How can a binder grip a largely helical surface where acidic, basic and amide side chains lie among hydrophobic ones? Each polar group it covers gives up water and needs a suitable partner in return. Here the surface belongs to a phage-related protein from Pseudomonadota, and the binder is a nanobody. All complexes are modelled and all outcomes predicted, with nothing measured.

Target sequence: MNEKPIDWRGSSLRDIKNNDIFTPSARKEAGHQLSQVQVGLELDDWKPFDIVGPGTKEIRINLGDGWFRVMYVAKFPEAVYVLHCFKKKTTSTSNHDKEITATRYKALIQERSKK

Starting nanobody: EVQLVESGGGVVQPGGSLRLSCAASGFISDFNIDYWYRQAAGIERELIASINSSGSAAYVDSVKGRFTISRDNSENTMYLQMNSLRAEDTGLYYCAKRDILSDDIEYFFANGEVVWGQGTLVTVSS

Here is the predicted structure of the unmutated complex.
């Protein structure tokens, strides 16, 4: 089966690799779920997040050491785009994290339109 | 050496249900991903579902809501509960397992060795 590559936007790769943001166990789980998305599967536990851009979804990782999120777009044929990786402070996604995701979504759409 | 054996295939009418099992034997690492594939005659084998060692599941659109993948780590067995079966679900169903080889999130899951079962036949006919 063909796997879409991951295109890590902005600092998203650096953030998910940063132990101060993602614990090793959260990163491993995120990698498992991203691999499922790369092969064209839809995760059982996801939430739409269209407010930051149409087709944006969130991987939800809830562990004893925190709540972790990976914002991604998988609807495009060339890649799975990871927009933002963060640890939540509350049950609601902060305005800061929404703004980062939306900014990267807009940049992605602009970049794709030039092709 | 890990070996996988599927069971539970058979003949069923449209709208019916089957439960497939995939028993693993041998050494299994703590971090691994299980898959179900199916293959209809004359078509390439297609991935339909996966579940990781923590229980996170994912599905292709055509089976989502009808099939449920699950696993029992204590029995080293993975299951596929298939409900609301349709004629297009007919095919040879394979389980597969991939062990985690590295912690590098960029490339970790692209290079793992995949172990395959022999397949179990599912026929949905009126």
């Amino acid at each position: 089966m063909n796997e879409k590559p991951i295109d890590w936007r902005g600092s998203s790769l650096r953030d998910i690799k940063n132990n101060d943001i993602f614990t090793p166990s959260a990163r491993k789980e995120a990698g498992h779920q991203l691999s499922q998305v790369q092969v064209g599967l839809e995760l059982d536990d996801w939430k739409p997040f269209d407010i930051v851009g149409p087709g944006t979804k969130e991987i939800r990782i809830n562990l004893g050491d925190g709540w972790f999120r990976v914002m991604y777009v998988a609807k495009f044929p060339e890649a799975v785009y990871v927009l933002h990786c963060f640890k939540k402070k509350t049950t609601s996604t902060s305005n800061h994290d929404k703004e980062i995701t939306a900014t990267r979504y807009k940049a992605l759409i602009q970049e794709r339109s030039k092709k | 050496e890990v070996q996988l054996v599927e069971s539970g295939g058979g003949v069923v009418q449209p709208g019916g249900s089957l439960r497939l099992s995939c028993a693993a034997s041998g050494f299994i690492s703590d971090f691994n991903i299980d898959y179900w594939y199916r293959q209809a005659a004359g078509i390439e084998r297609e991935l339909i579902a996966s579940i990781n060692s923590s229980g996170s599941a994912a599905y292709v659109d055509s089976v989502k809501g009808r099939f449920t993948i699950s696993r029992d780590n204590s029995e080293n067995t993975m299951y596929l509960q298939m409900n609301s079966l349709r004629a297009e679900d007919t095919g040879l169903y394979y389980c597969a397992k991939r062990d985690i080889l590295s912690d590098d999130i960029e490339y970790f899951f692209a290079n793992g060795e995949v172990v395959w079962g022999q397949g179990t036949l599912v026929t949905v006919s009126s």

Numbering runs sequentially along each chain, without an antibody scheme. Replacements are made in the binder and judged against the baseline, the best design so far.

Q: In CDR2, S56 hydrogen-bonds to target E29 and Q33, with a backbone bond to Q36. What follows from S to E at position 56?

A: The variant is much less likely to bind, by the model, and is dropped. It finds no reliable placement, perhaps because target E29 repels the new carboxylate.

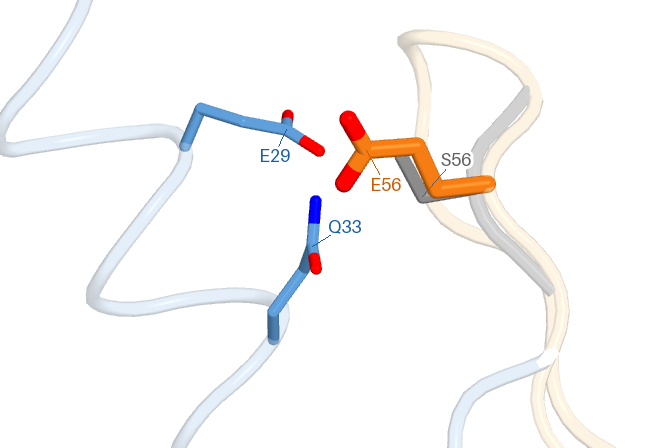
S to E at position 56, overlaid on the baseline pose, with the old side chain gray, the new orange, and target E29 and Q33 blue. Throughout, dashed lines are the polar contacts of just the one model drawn; the description keeps to bonds found in a majority of the models.

Q: F31 in CDR1 rests on target K28, while N52 in CDR2 hydrogen-bonds to target E29 and H32. What of F to D at position 31 with N to S at position 52?

A: The pair is far superior by the score and becomes the baseline. D31 forms a salt bridge with target K28 and a hydrogen bond to target H32, which S52 also touches. Better polar matching may explain the gain, though neither replacement is isolated.

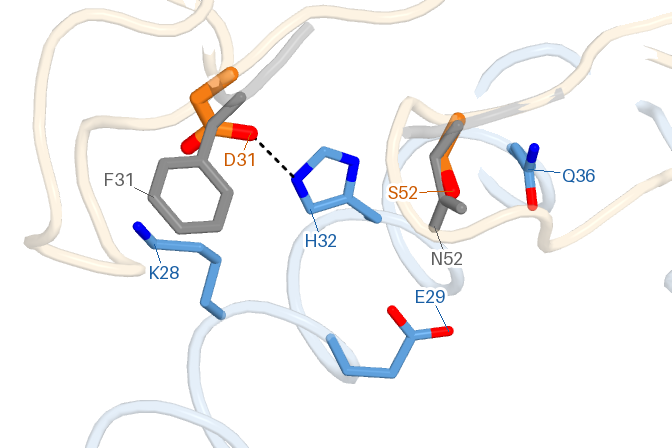
F to D at position 31 and N to S at position 52, with target K28, E29 and H32.

Q: N111 in CDR3 makes no lasting target contact. Does N to G at position 111 matter?

A: It is predicted to be beneficial and is kept. G111 makes no lasting contact either, but binder E106 now nestles against its salt-bridge partner, target K17. Glycine may let the loop settle differently.

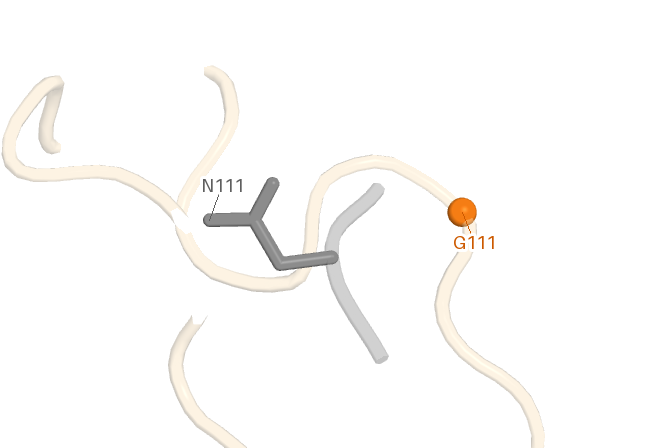
N to G at position 111, with the old binder overlaid on the new pose.

Q: I33 in CDR1 grazes target H32, S35 and Q36; F108 in CDR3 covers target K28, G31 and H32. How do I to M at position 33 and F to R at position 108 fare?

A: The design is more likely to bind, by the model, and both carry forward. M33 lies against target H32 and Q36, while R108 touches target G31 and hydrogen-bonds to Q38. Either could be responsible.

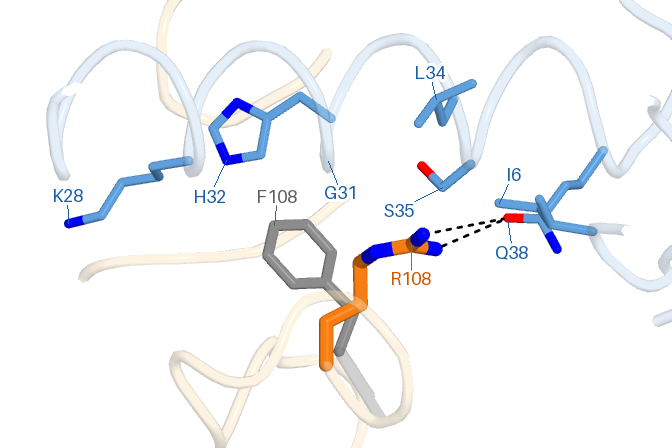
F to R at position 108, with target G31, H32 and Q38.

Q: Binder S52 now touches and hydrogen-bonds to target H32. What does S to T at position 52 do?

A: It is predicted to be strongly deleterious, so serine stays. T52 still touches target H32, but both it and binder S54 lose their hydrogen bonds there. The added methyl probably disturbs a close fit.

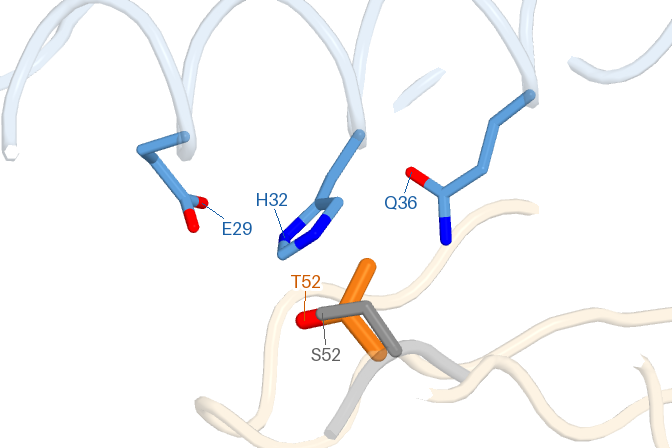
S to T at position 52, with target E29, H32 and Q36.

Q: In CDR1, D31 contacts target K28 and H32, and Y35 leans on target M1. What about D to E at position 31 with Y to F at position 35?

A: The pair is far inferior by the score and is discarded. Those contacts survive, and E31 forms a salt bridge with target K28. Binder S50 loses its packing against target Q36, but the contacts do not clearly explain so large a drop.

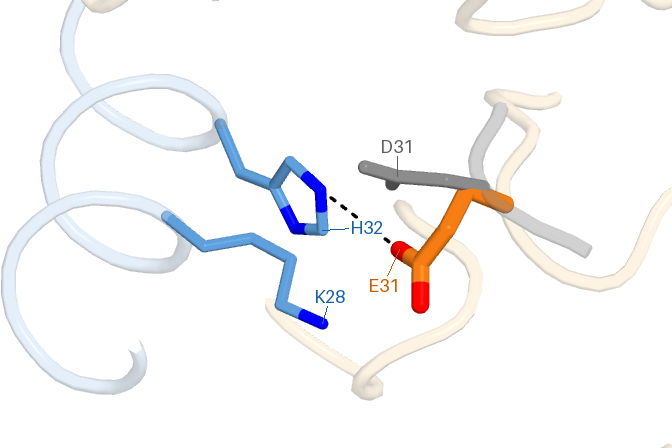
D to E at position 31, with target K28 and H32.

Q: S50 in CDR2 sits against target Q36 and hydrogen-bonds to it. How does S to T at position 50 compare?

A: It is inferior by the score, and the baseline stands. T50 touches target Q36 and L41 without the hydrogen bond, and binder A57, Y59 and K64 lose their bonds to the backbone of target residues 42 to 44. Extra bulk may displace that loop.

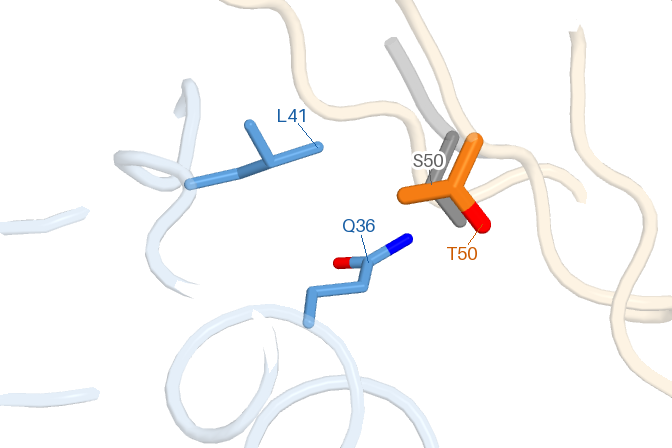
S to T at position 50, with target Q36 and L41.

Q: Starting from the same serine bonded to target Q36, what comes of S to H at position 50?

A: Binding becomes much less likely, by the model, and serine remains. No dependable complex emerges, suggesting too little room for a ring.

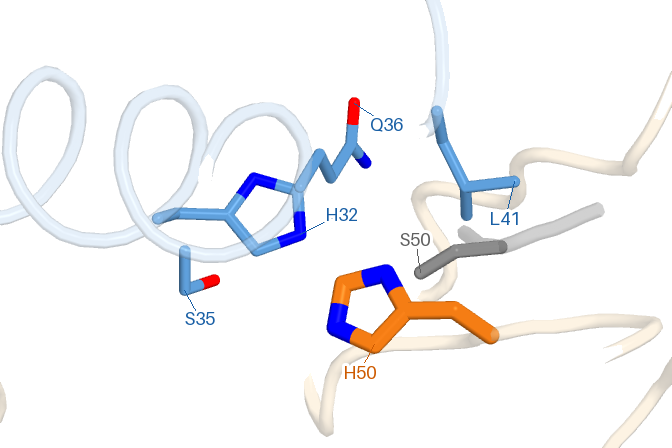
S to H at position 50, with target H32, S35, Q36 and L41.

Q: Binder R108 touches target G31 and hydrogen-bonds to Q38. What is the effect of R to M at position 108?

A: The replacement is predicted to be roughly neutral, and arginine is retained. M108 lies against target G31 and H32, so the charge and hydrogen bond appear dispensable.

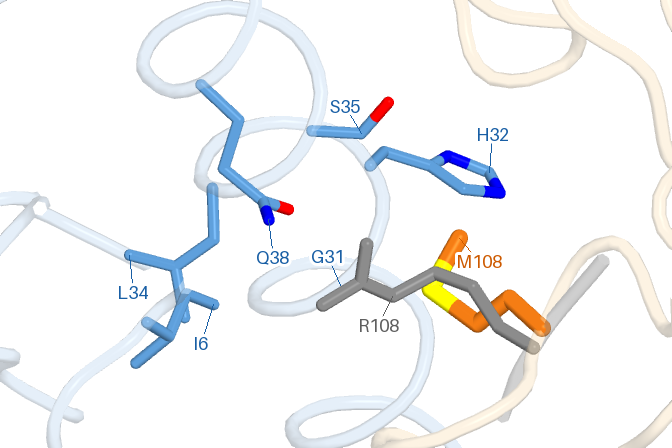
R to M at position 108, with target G31, H32 and Q38.

Q: Binder D31 meets target K28 and H32, and the backbone of Y59 in CDR2 pairs with that of target E42. What follows from D to F at position 31 with Y to F at position 59?

A: The variant is far inferior by the score and is set aside. F59 keeps the backbone bond, but F31 has no stable contact, and binder S52 and S54 lose their bonds to target H32. Losing aspartate seems the likelier cause, though it is not isolated.

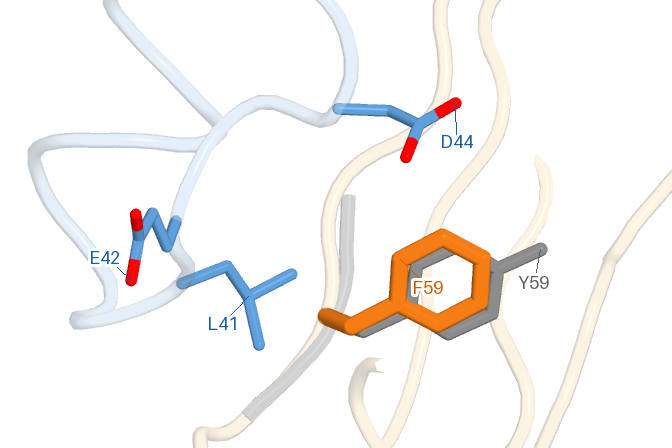
Y to F at position 59, with target L41, E42 and D44.

Q: Binder S50 hydrogen-bonds to target Q36. What happens with S to I at position 50?

A: A strongly deleterious effect is predicted, so the baseline holds. I50 touches target Q36 and L41 but lacks a hydroxyl, and binder A57 loses its backbone bond to target D44. Crowding is again plausible.

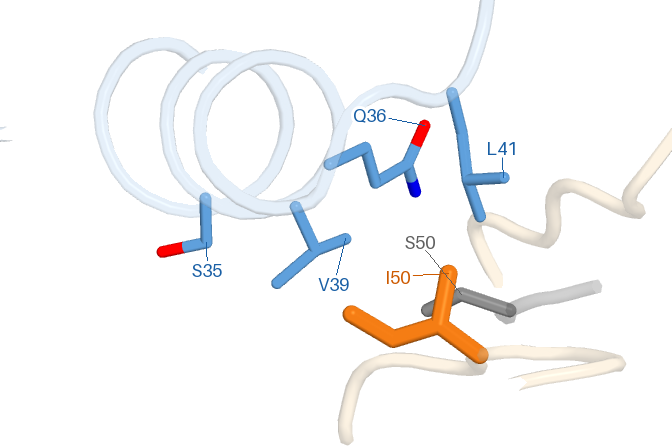
S to I at position 50, with target Q36, V39 and L41.

Q: Binder Y35 touches target M1, and A58 in CDR2 tucks among target Q36, L41 and L43. What of Y to M at position 35 with A to L at position 58?

A: By the model, this design is far less likely to bind, and it is dropped. It has no convincing placement; leucine may overfill alanine's niche, though methionine could contribute.

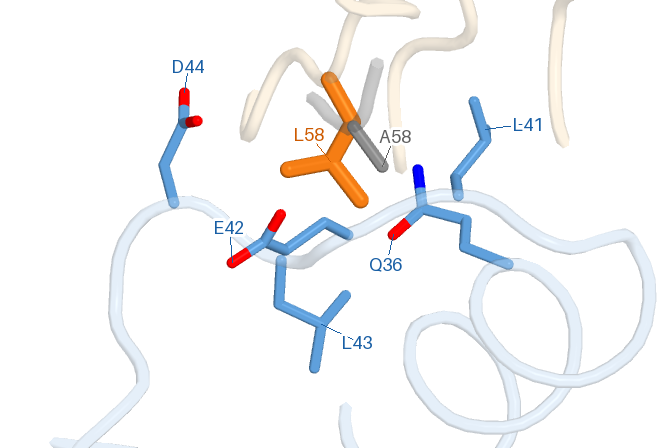
A to L at position 58, with target Q36, L41 and L43.

Q: In CDR2, S53 only brushes target H32, while S54 hydrogen-bonds to target E29 and H32. How do S to Y at position 53 and S to N at position 54 fare?

A: They are predicted to be deleterious together and are not kept. Y53 remains marginal, N54 bonds only to target E29, and binder S52 loses its bond to target H32. The thinner network around that histidine may be the cost.

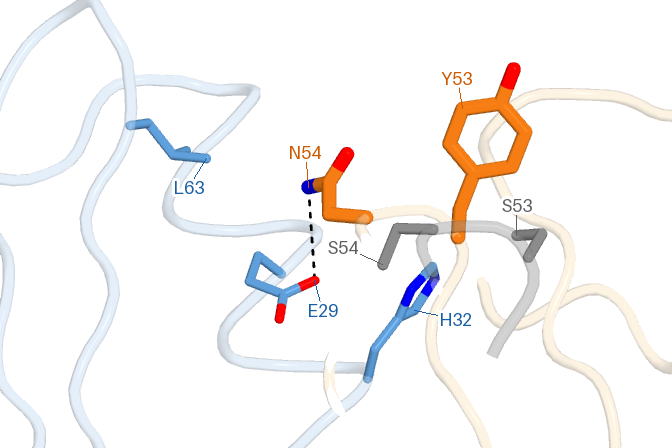
S to Y at position 53 and S to N at position 54, with target E29, H32 and L63.

Q: Binder A57 pairs backbones with target D44, and binder A58 contacts target Q36, L41 and L43. What about A to L at position 57 with A to V at position 58?

A: The result is far inferior by the score, so both alanines stay. V58 keeps its neighbours, but backbone pairing with target E42 and D44 disappears, as does binder K64's salt bridge to E42. Larger side chains probably hold the backbones apart.

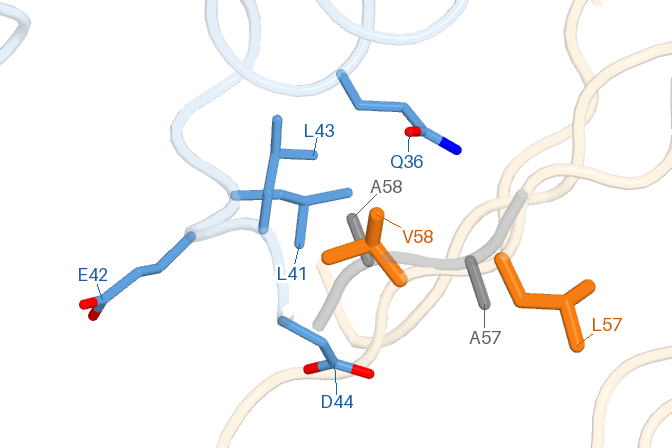
A to L at position 57 and A to V at position 58, with target Q36 and L41 through D44.

Q: Binder S54 bonds to target E29 and H32, and binder A58 sits by target Q36, L41 and L43. What comes of S to E at position 54 with A to D at position 58?

A: The pair is predicted to be strongly deleterious and is discarded. No reliable complex forms in the model. Repulsion from target E29 and burial of a charge beside leucines are both possible causes.

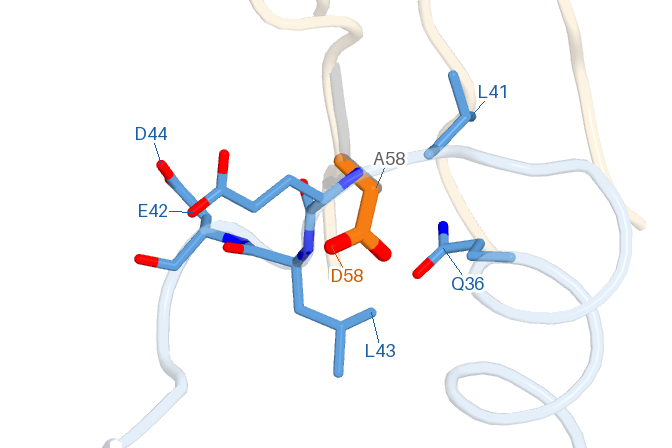
A to D at position 58, overlaid on the baseline pose, with target Q36, L41 and L43.

Q: With binder A58 among target Q36, L41 and L43, what does A to H at position 58 do alone?

A: It makes binding far less likely, by the model, and alanine stays. The binder's placement becomes uncertain, consistent with a niche too small for histidine.

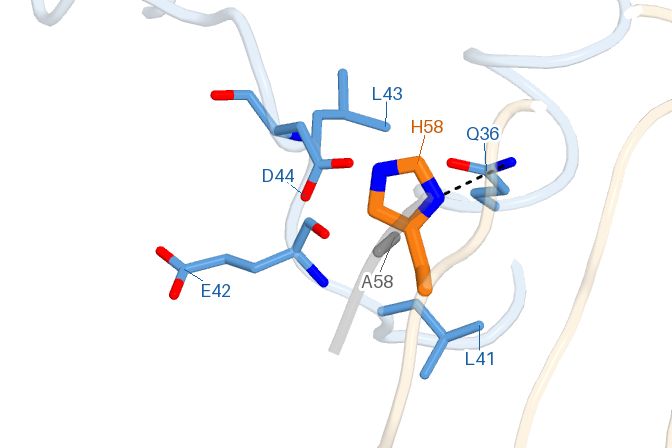
A to H at position 58, with target Q36, L41 and L43.

Q: Binder Y35 rests on target M1, and binder S56 bonds to target E29 and Q36. How does Y to L at position 35 with S to Y at position 56 compare?

A: It is inferior by the score and is not adopted. L35 loses steady contact, while Y56 lies against target E29 and Q33 without the hydrogen bond to E29. Binder D31 and S52 also lose their bonds to target H32, so the new packing may not repay these losses.

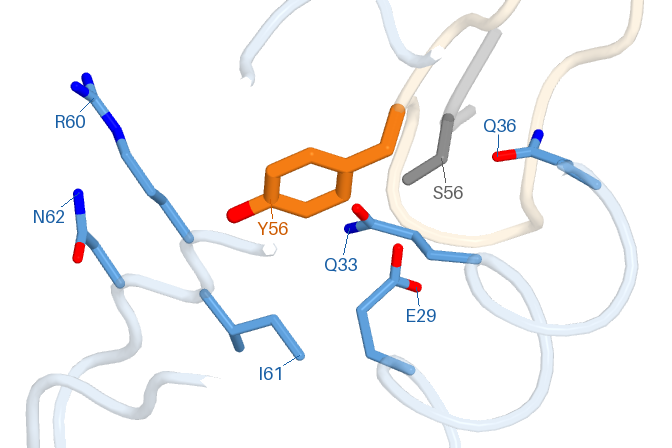
S to Y at position 56, with target E29, Q33 and Q36.

Q: Binder A57 shares a backbone hydrogen bond with target D44. What follows from A to T at position 57?

A: The two designs are about level by the score, and the baseline stands. T57 keeps that bond and adds another to target D44, apparently with little net benefit.

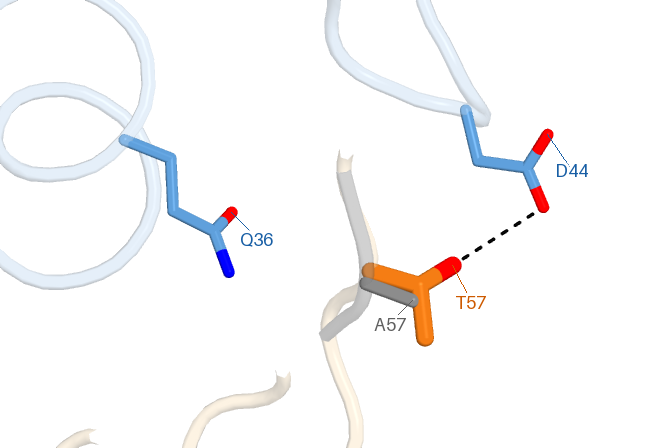
A to T at position 57, with target Q36 and D44.

The best design comes from trial 4 and carries D31, M33, S52, R108 and G111. It is far more likely to bind than the start, by the model, and its interface is predicted with confidence.

Final nanobody: EVQLVESGGGVVQPGGSLRLSCAASGFISDDNMDYWYRQAAGIERELIASISSSGSAAYVDSVKGRFTISRDNSENTMYLQMNSLRAEDTGLYYCAKRDILSDDIEYRFAGGEVVWGQGTLVTVSS

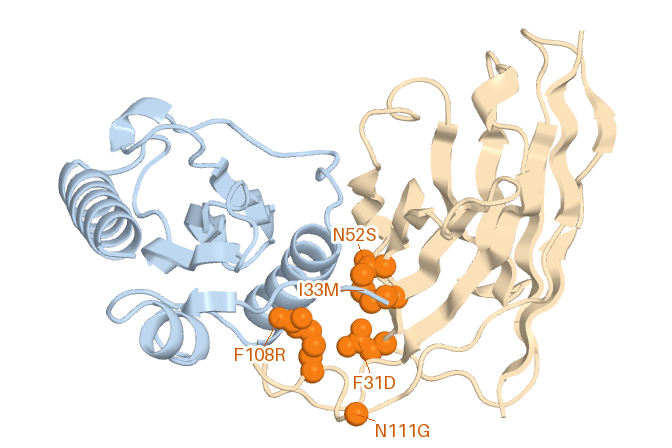
The final complex, with the target pale blue, the binder pale orange, and side chains that differ from the start as orange spheres.

The predictions favor a binder with small side chains through the centre of CDR2. Serine at 50 suits target Q36, alanine at 58 fits beside target L41 and L43, and the backbone at 57 and 59 pairs with target D44 and E42. Binder D31, S52, S54 and S56 supply short polar groups around target K28, E29 and H32, with binder M33 alongside. In CDR3, glycine is preferred at 111, and 108 accepts arginine or methionine. Hydrophobic contacts from binder L47 and I105, and the salt bridge from binder E106 to target K17, are present but untested.

The predictions disfavor added bulk at binder positions 50, 52 and 58, glutamate at 56, and replacements that break the backbone pairing or the hydrogen bonds to target H32, even when they gain contacts elsewhere.